The target is an RNA polymerase sigma-70 region 4 domain-containing protein from Lachnospiraceae: MKVSSYMKAQRYLGSPHSIKREIAQLQESKQYFLERASSITVPVDRIKVQTSTTADMVGDGVTNARSLDEEIDRLYSVLWKRENNIMKMIRHMHDVNYMQVLFKVYIQGKTIKQASQEMGRSYNFVLDVHKKALAEFDKRYSSFLHGKKKEVEENEIL

The starting design is a 66-residue minibinder: NEELEKILKEISNSKNNREAYAAFAKFQDVMFKMPPSEEAEEYYRKMDEVMSDFFKRIAEEEEEEE

Folding the sequences together gives this model.
Amino acid sequence: MKVSSYMKAQRYLGSPHSIKREIAQLQESKQYFLERASSITVPVDRIKVQTSTTADMVGDGVTNARSLDEEIDRLYSVLWKRENNIMKMIRHMHDVNYMQVLFKVYIQGKTIKQASQEMGRSYNFVLDVHKKALAEFDKRYSSFLHGKKKEVEENEIL
Amino acid sequence: NEELEKILKEISNSKNNREAYAAFAKFQDVMFKMPPSEEAEEYYRKMDEVMSDFFKRIAEEEEEEE
Repeated sequence: MKVSSYMKAQRYLGSPHSIKREIAQLQESKQYFLERASSITVPVDRIKVQTSTTADMVGDGVTNARSLDEEIDRLYSVLWKRENNIMKMIRHMHDVNYMQVLFKVYIQGKTIKQASQEMGRSYNFVLDVHKKALAEFDKRYSSFLHGKKKEVEENEIL
Repeated sequence: NEELEKILKEISNSKNNREAYAAFAKFQDVMFKMPPSEEAEEYYRKMDEVMSDFFKRIAEEEEEEE
């Protein structure tokens, strides 16, 4: 297996997508717990008293959903800060094609094919630009990607 | 910039993270089209402030619901 010299750049640039995936997973888990809690029905015209098992299930579901809300909020904050920082980094690269391809792929979530269509360039041109843009990003931001500044930002992500 | 001001207001009025993030994505699209400038840096500063205020408001609202 080849070890890419751009692995840290790809990981950092791809981190918004990873964060979005984690948020989606937590939102799905939250929905599951809320649906479990809401499916526990106590007949209004017969019993006001919940059994301890029923109360535990409703309480656990609500507590788990609230805990997920806090983590989802944290991940949105991290996502916003990460995308904002990536945008600032991309804008300072000074090559218009590099900026366009990195923005479309890593911020807008587009494929190389979609990016090429939007740029009015061939697929192979954009594929080559993507490779060069990763190399330039890794070179330009090497101290951040391999140094102490990355530690500060990663402390806000799992 | 009229479009950017509208987006900042949209974030400020957002009810939840999904709405705020969707508006933030619009902000990024507009900012990407702007050339580097002092105006662009001022809007990044304004966005930092608006998002900070949003997260504070959401946290406060969740505490009140409990």

The site is largely helical. Target Tyr76, Trp80 and Met87 offer nonpolar surface among the polar side chains of Asp73, Glu83, Asn84, Lys88 and Arg91, with Ile90, Met99 and Phe103 forming a hydrophobic patch nearby. The starting binder meets this face with its second and third helices. All structures and binding effects described here are computed, not measured. Each candidate is compared with its parent, the best design up to that point.

## Candidate 1: Phe27Trp/Pro36Val

Predicted affinity increases with Phe27Trp/Pro36Val, and this candidate becomes the parent. In binder helix 2, Phe27 has no consistent partner, whereas the larger Trp27 reaches target Met87. Loop residue 36 only grazes target Arg91, as either proline or valine. Binder Asn17 also gains contacts with target Asp73 and Ser77. Because the mutations arrive together, neither can be credited alone.

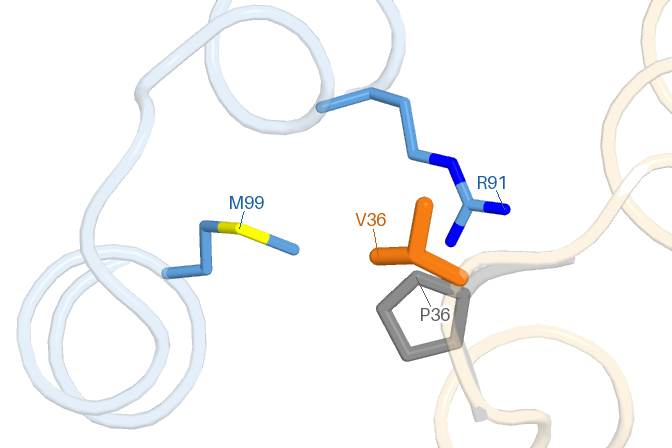
Pro36Val near target Arg91 and Met99, with the old binder laid onto the new pose (old side chain gray, new one orange, target residues blue). Throughout, dashed lines are the polar contacts of just the one model drawn; a bond that most other predictions lack is treated as absent in the text.

## Candidate 2: Glu41Gln

Glu41Gln, in helix 3, is expected to reduce affinity and is not kept. Glu41 forms a salt bridge with target Arg91, while glutamine, similar in size but neutral, finds no stable contact. The missing charge is a plausible cause, although binder Asn17 also loses its recently gained contacts.

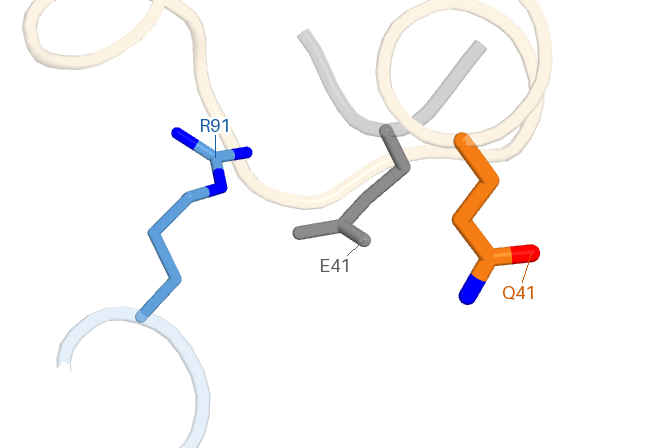
Glu41Gln beside target Arg91.

## Candidate 3: Arg18Gln/Phe32Met

Arg18Gln/Phe32Met scores above the parent, and both helix 2 mutations are carried forward. Gln18 gives up a salt bridge with target Asp69 and most of the contact with Tyr76, but removes a positive charge near target Lys30. Where Phe32 rests against target Gln100 and Phe103, Met32 lies among Met87, Ile90, Met99 and Phe103. Relief of repulsion, a better fit of the flexible methionine, or both may account for the gain.

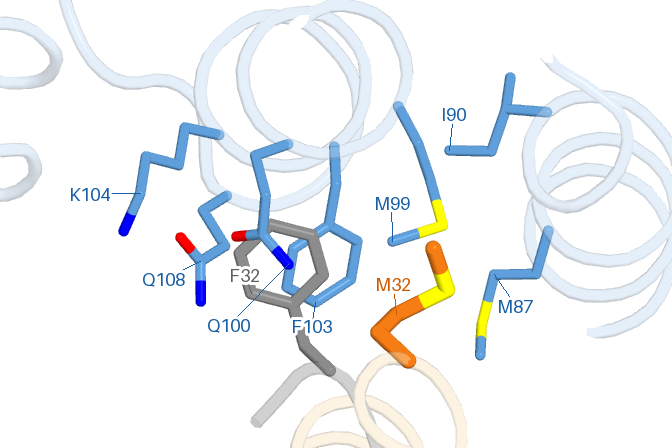
Phe32Met among target Met87, Ile90, Met99, Gln100 and Phe103.

## Candidate 4: Tyr21Ile/Asp48Leu

With Tyr21Ile/Asp48Leu the design is far less likely to bind, by the model, and the parent stands. Tyr21, in helix 2, contacts target Lys20, Tyr76 and Leu79 and hydrogen-bonds to Glu83. Asp48, in helix 3, bonds to target Asn84 and Lys88. Aliphatic replacements cannot supply these polar interactions, which may explain the loss, but the candidate cannot be placed reliably on the target and its contacts are unknown.

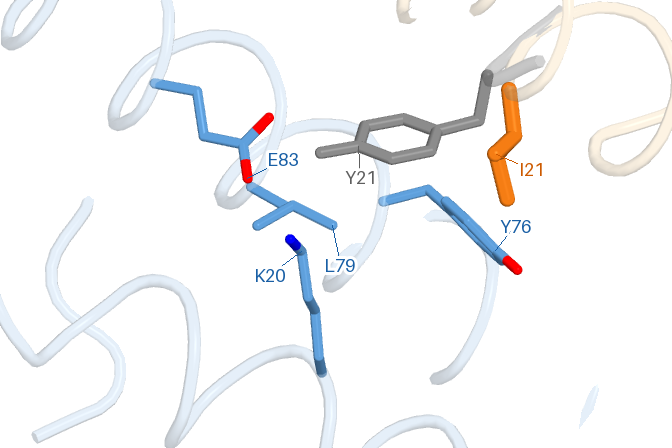
Tyr21Ile, laid onto the earlier design's pose, with target Lys20, Tyr76, Leu79 and Glu83.

## Candidate 5: Met51Tyr/Phe55Lys

Met51Tyr/Phe55Lys, in helix 3, leaves predicted affinity about unchanged and is not adopted. Tyr51 retains methionine's contact with target Trp80 and adds a hydrogen bond to the Ser77 backbone. Phe55 covers target Tyr76, Ser77 and Trp80, whereas Lys55 only brushes Ser77. Binder Asp48 also loses its polar contacts, so gains and losses may cancel.

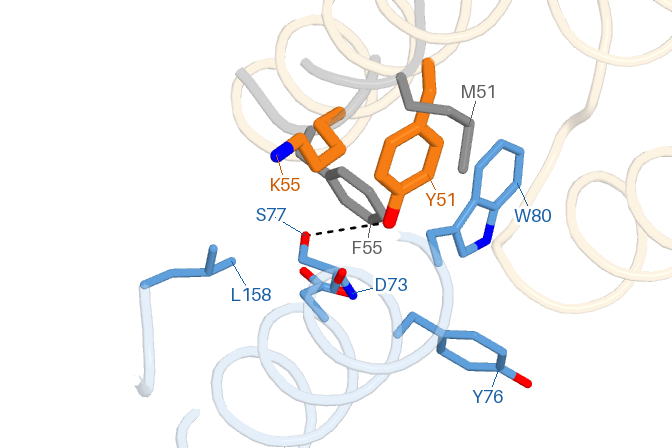
Met51Tyr/Phe55Lys near target Asp73, Tyr76, Ser77 and Trp80.

## Candidate 6: Ser52Lys/Phe55Tyr

Ser52Lys/Phe55Tyr scores about level with the parent, which is retained. Position 52 in helix 3 has no lasting target contact in either form. Tyr55 hydrogen-bonds to target Ser77 and leans on Lys81, leaving Tyr76 and Trp80. The new polar contact may offset the lost aromatic packing.

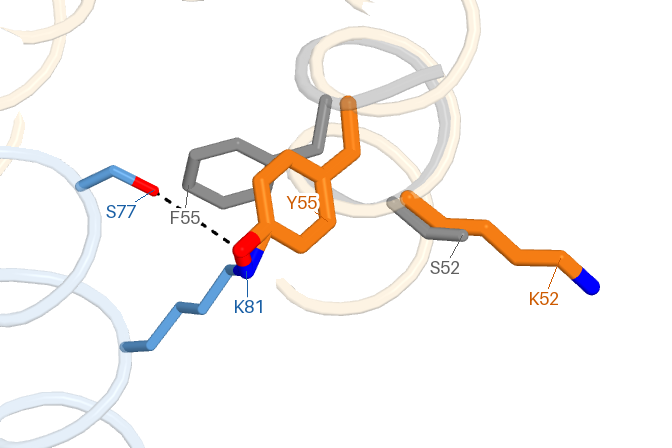
Ser52Lys/Phe55Tyr with target Ser77 and Lys81, the old binder laid onto the new pose.

## Candidate 7: Gln28Arg/Ile58Gln

Predicted affinity decreases with Gln28Arg/Ile58Gln, and the pair is dropped. In helix 2, Arg28 replaces a hydrogen bond to target Glu83 with a salt bridge and adds Ile107 to its contacts with Met87 and Phe103. In helix 3, Gln58 hydrogen-bonds to target Asp73, which isoleucine hardly reaches. The added contacts do not explain the decline, though Arg28 may pay for bringing its charge close to target Lys20.

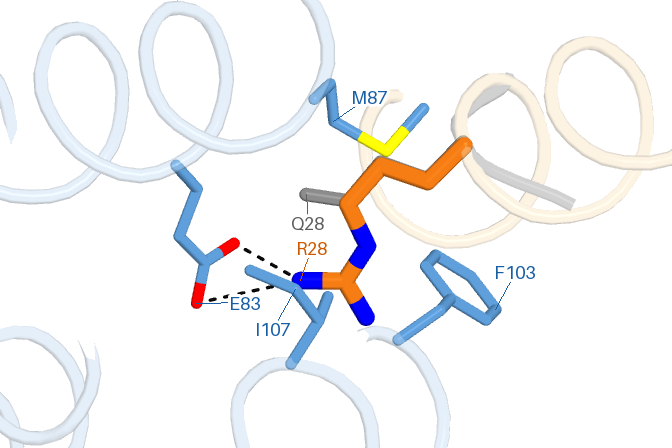
Gln28Arg with target Glu83, Met87, Phe103 and Ile107.

## Candidate 8: Phe24Arg/Asp29Ser

Phe24Arg/Asp29Ser, in helix 2, scores below the parent and is set aside. Phe24 lies against target Trp80 and Asn84. Arginine keeps the Trp80 contact and pairs with target Glu83, while Ser29 loses aspartate's hydrogen bond to target Gln108. Binder Asp48 and Phe55 also part from target Lys88 and Trp80, respectively. The new salt bridge apparently fails to repay these disturbances.

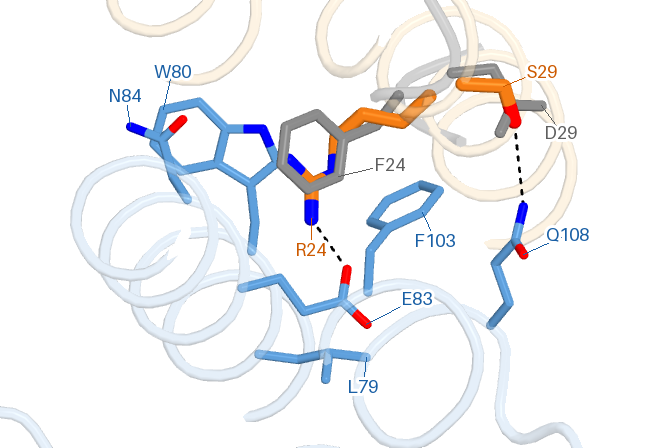
Phe24Arg/Asp29Ser with target Trp80, Glu83, Asn84, Phe103 and Gln108.

## Candidate 9: Glu41Asn/Tyr44Phe

Glu41Asn/Tyr44Phe, in helix 3, is expected to have little effect on affinity, and the parent remains. Asn41 loses the salt bridge to target Arg91, but Phe44 preserves tyrosine's packing against target Met87, Lys88 and Arg91, and both new residues touch target Leu158. The binder backbone at Met31 and Met34 now hydrogen-bonds to target Arg91, perhaps compensating for the missing charge pair.

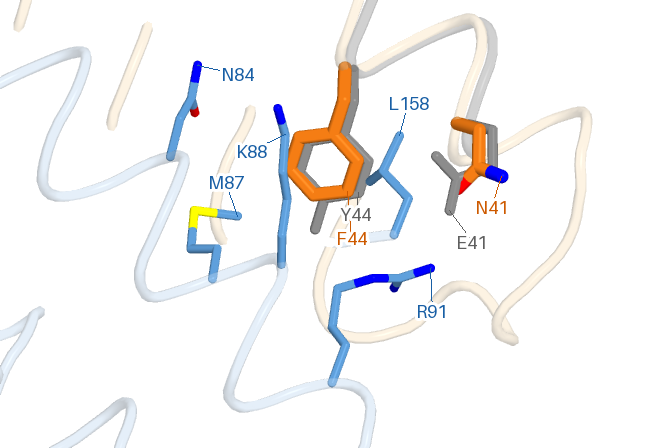
Glu41Asn/Tyr44Phe with target Met87, Lys88, Arg91 and Leu158.

## Candidate 10: Ala40Trp/Met47Trp

The model makes Ala40Trp/Met47Trp less likely to bind, so neither is kept. Both helix 3 positions go from marginal contact to direct packing, Trp40 against target Lys88 and Arg91 and Trp47 against target Trp80. However, binder Tyr44 loses target Met87 and Arg91, suggesting that the added bulk displaces useful packing.

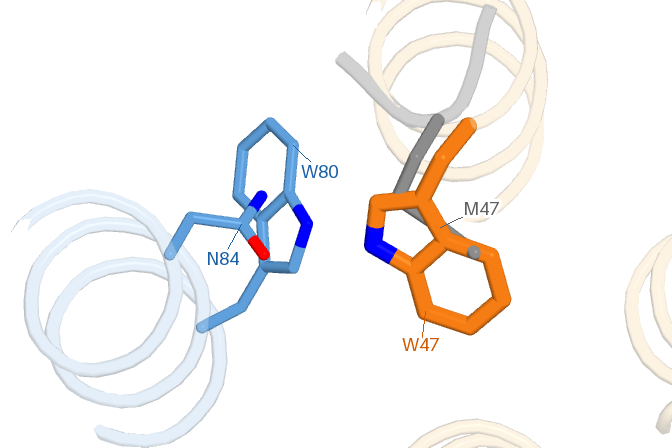
Met47Trp near target Trp80 and Asn84.

## Candidate 11: Asp29Ser/Tyr44His

Asp29Ser/Tyr44His is expected to reduce affinity and is discarded. This time Ser29 keeps the hydrogen bond to target Gln108. The smaller, more polar His44 holds target Lys88 but loses Met87 and Arg91, and the salt bridge from binder Glu41 disappears. The backbone bonds of candidate 9 return without rescuing the design, which points tentatively to poorer packing at position 44.

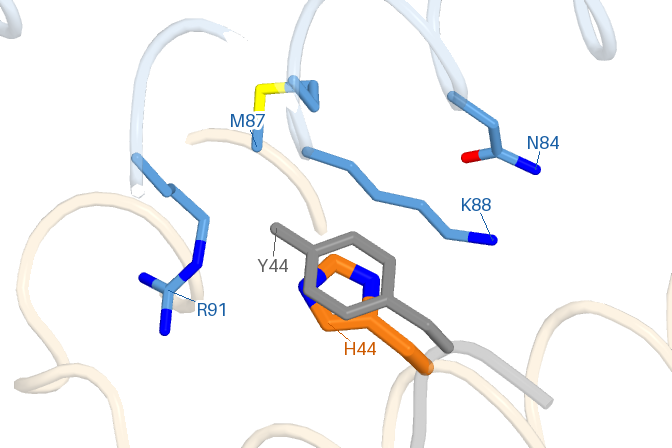
Tyr44His with target Asn84, Met87, Lys88 and Arg91.

## Candidate 12: Trp27Thr

Trp27Thr is expected to enhance affinity and gives the new parent. Threonine surrenders the contact with target Met87 and makes no regular contact of its own, so local packing does not explain the gain. A smaller residue may let helix 2 settle differently, since binder Asn17 gains hydrogen bonds to target Asp73. The tryptophan from candidate 1 is evidently dispensable in this background.

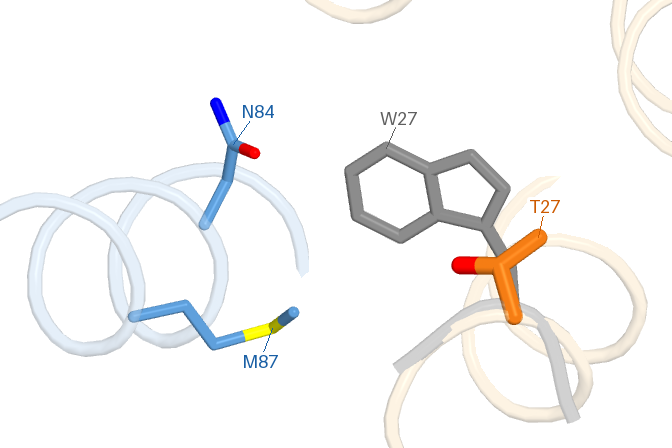
Trp27Thr near target Asn84 and Met87.

## Candidate 13: Phe55Met

Predicted affinity decreases sharply with Phe55Met, and phenylalanine stays. In this parent the ring spans target Ser77, Trp80 and Lys81, whereas methionine reaches only Ser77. Binder Asn17 and Gln18 also lose backbone hydrogen bonds to target Asp73. Lysine and tyrosine are tolerated at position 55 in the earlier parent, but those double mutants gain a hydrogen bond to target Ser77, a possible compensation absent here.

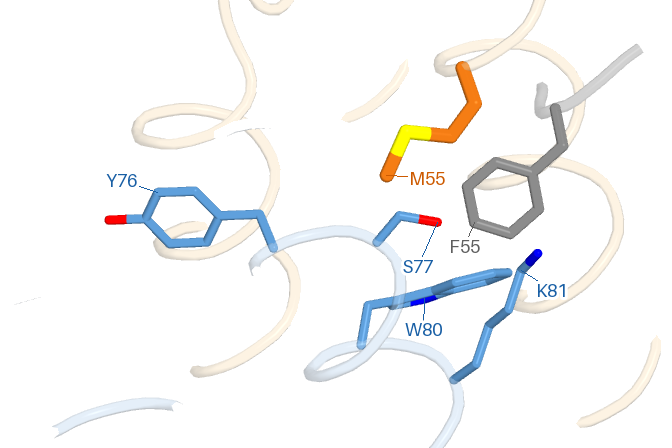
Phe55Met with target Tyr76, Ser77, Trp80 and Lys81.

## Candidate 14: Phe24Met/Glu41Arg

Phe24Met/Glu41Arg scores far below the parent and is not retained. Phe24 contacts target Trp80, Glu83, Asn84 and Met87, of which Met24 keeps only Trp80. Reversing the charge at position 41 removes the salt bridge to target Arg91 and leaves a glancing contact with Leu158. Both mutations plausibly contribute, as may the reduced contact between binder Asn17 and target Asp73.

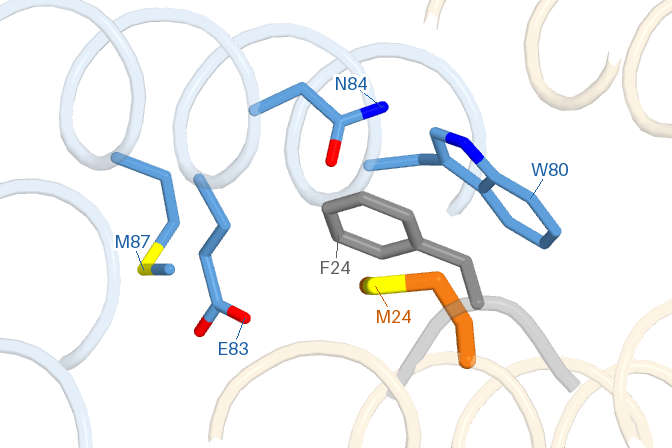
Phe24Met with target Trp80, Glu83, Asn84 and Met87.

## Candidate 15: Val36Ser/Met51Ile

Val36Ser/Met51Ile is expected to reduce affinity greatly, leaving the parent in place. In the loop, Val36 rests on target His92, while serine merely skims Arg91. Ile51 keeps target Trp80 and Asn84 but loses Lys81, perhaps because its branched side chain has less reach than methionine. The cost cannot be divided between the two positions.

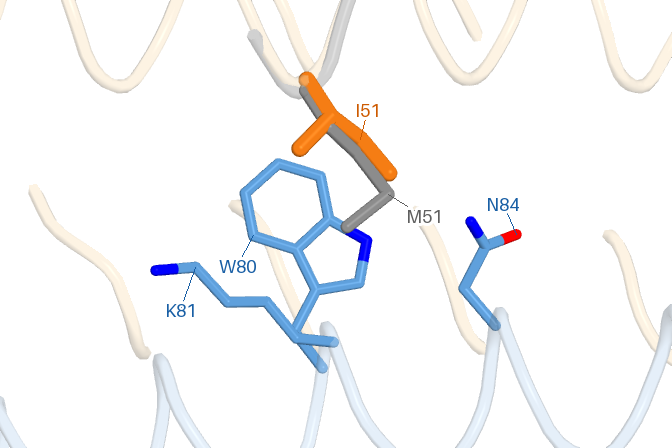
Met51Ile with target Trp80, Lys81 and Asn84.

## Candidate 16: Asn17Gln/Gln18Phe

By the model, Asn17Gln/Gln18Phe is far less likely to bind, and it is not carried forward. In the parent, these helix 2 residues engage target Asp73 through side-chain and backbone hydrogen bonds. Gln17 still bonds to target Asp73 and touches Tyr76, but the backbone bonds vanish, and Phe18 scarcely meets Tyr76. Binder Ile11 and Ala20 also leave target Trp80, suggesting that this end of the binder sits less snugly.

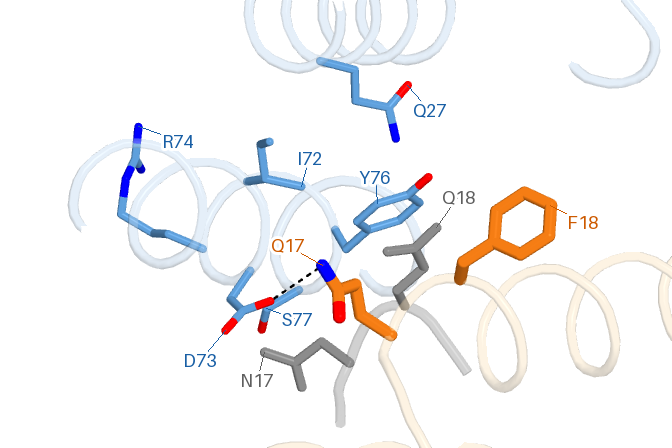
Asn17Gln/Gln18Phe with target Gln27, Asp73, Tyr76 and Ser77.

## Candidate 17: Met51Trp

Met51Trp brings a large decrease in predicted affinity and is rejected. Methionine fits against target Trp80, Lys81 and Asn84, while tryptophan contacts only Trp80, and binder Ile11 and Asn17 lose contacts too. The rigid indole may have an unsuitable shape. Size alone is a doubtful explanation, given that tyrosine is tolerated alongside Lys55 in candidate 5.

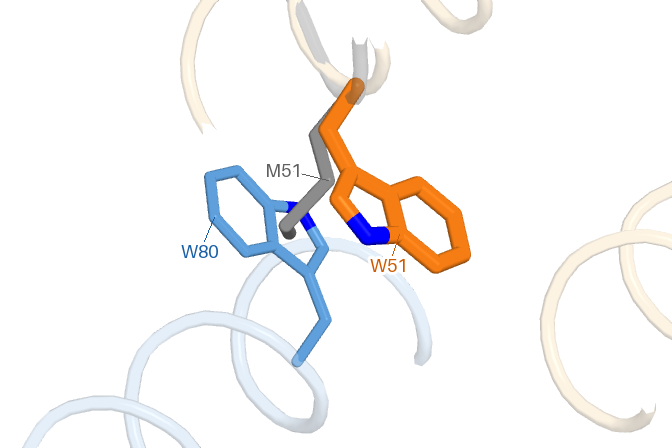
Met51Trp beside target Trp80, with the old binder laid onto the new pose.

## Candidate 18: Asp48Ala

Asp48Ala scores far below the parent, so aspartate remains. Alanine touches target Trp80 but forfeits the hydrogen bond to Asn84 and the salt bridge to Lys88, and binder Asn17 loses part of its network. A need for polar character here would also fit candidate 4. Candidate 5, however, keeps Asp48 and loses the same bonds at no net cost, so they may not be the whole explanation.

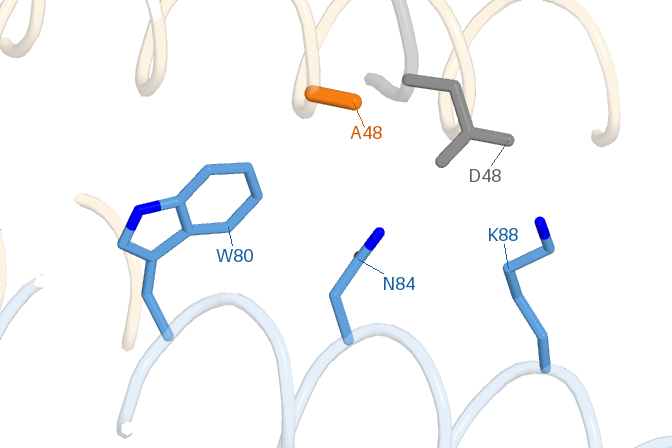
Asp48Ala with target Trp80, Asn84 and Lys88.

## The resulting design

The best design overall is candidate 12, which carries Arg18Gln/Phe27Thr/Phe32Met/Pro36Val. It scores far above the starting design, and its interface is predicted with confidence.

Its sequence is: NEELEKILKEISNSKNNQEAYAAFAKTQDVMMKMPVSEEAEEYYRKMDEVMSDFFKRIAEEEEEEE

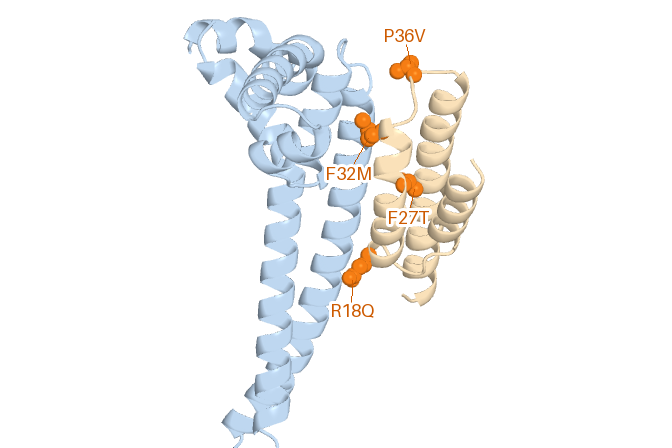
The final complex, with the target pale blue, the binder pale orange and the side chains that differ from the start as orange spheres.

The predictions favor a binder that surrounds target Trp80 with well-fitted, largely nonpolar side chains: aromatic rings at 21, 24 and 55, and methionine at 51. Around target Met87, they favor tyrosine or phenylalanine at binder position 44. Met32, reaching the hydrophobic patch, and Val36, against target His92, complete this surface, although both are supported only by paired mutations.

The preferred polar contacts join binder Asn17 and Gln18 to target Asp73, Tyr21 and Gln28 to target Glu83, Asp48 to target Asn84 and Lys88, and Glu41 to target Arg91. Single mutations give the clearest support for Asp48, Met51 and Phe55, followed by Glu41, and for threonine over tryptophan at 27.

The predictions disfavor removing the binder's acidic groups at 41 or 48 without compensation, and placing tryptophan at 51 or methionine at 55. With the lesser certainty of paired mutations, they also argue against arginine at 24 or 28, histidine at 44, larger residues at 17 and 18, and tryptophans at 40 and 47. On this target they favor preserving the existing fit over adding bulk to make more contacts.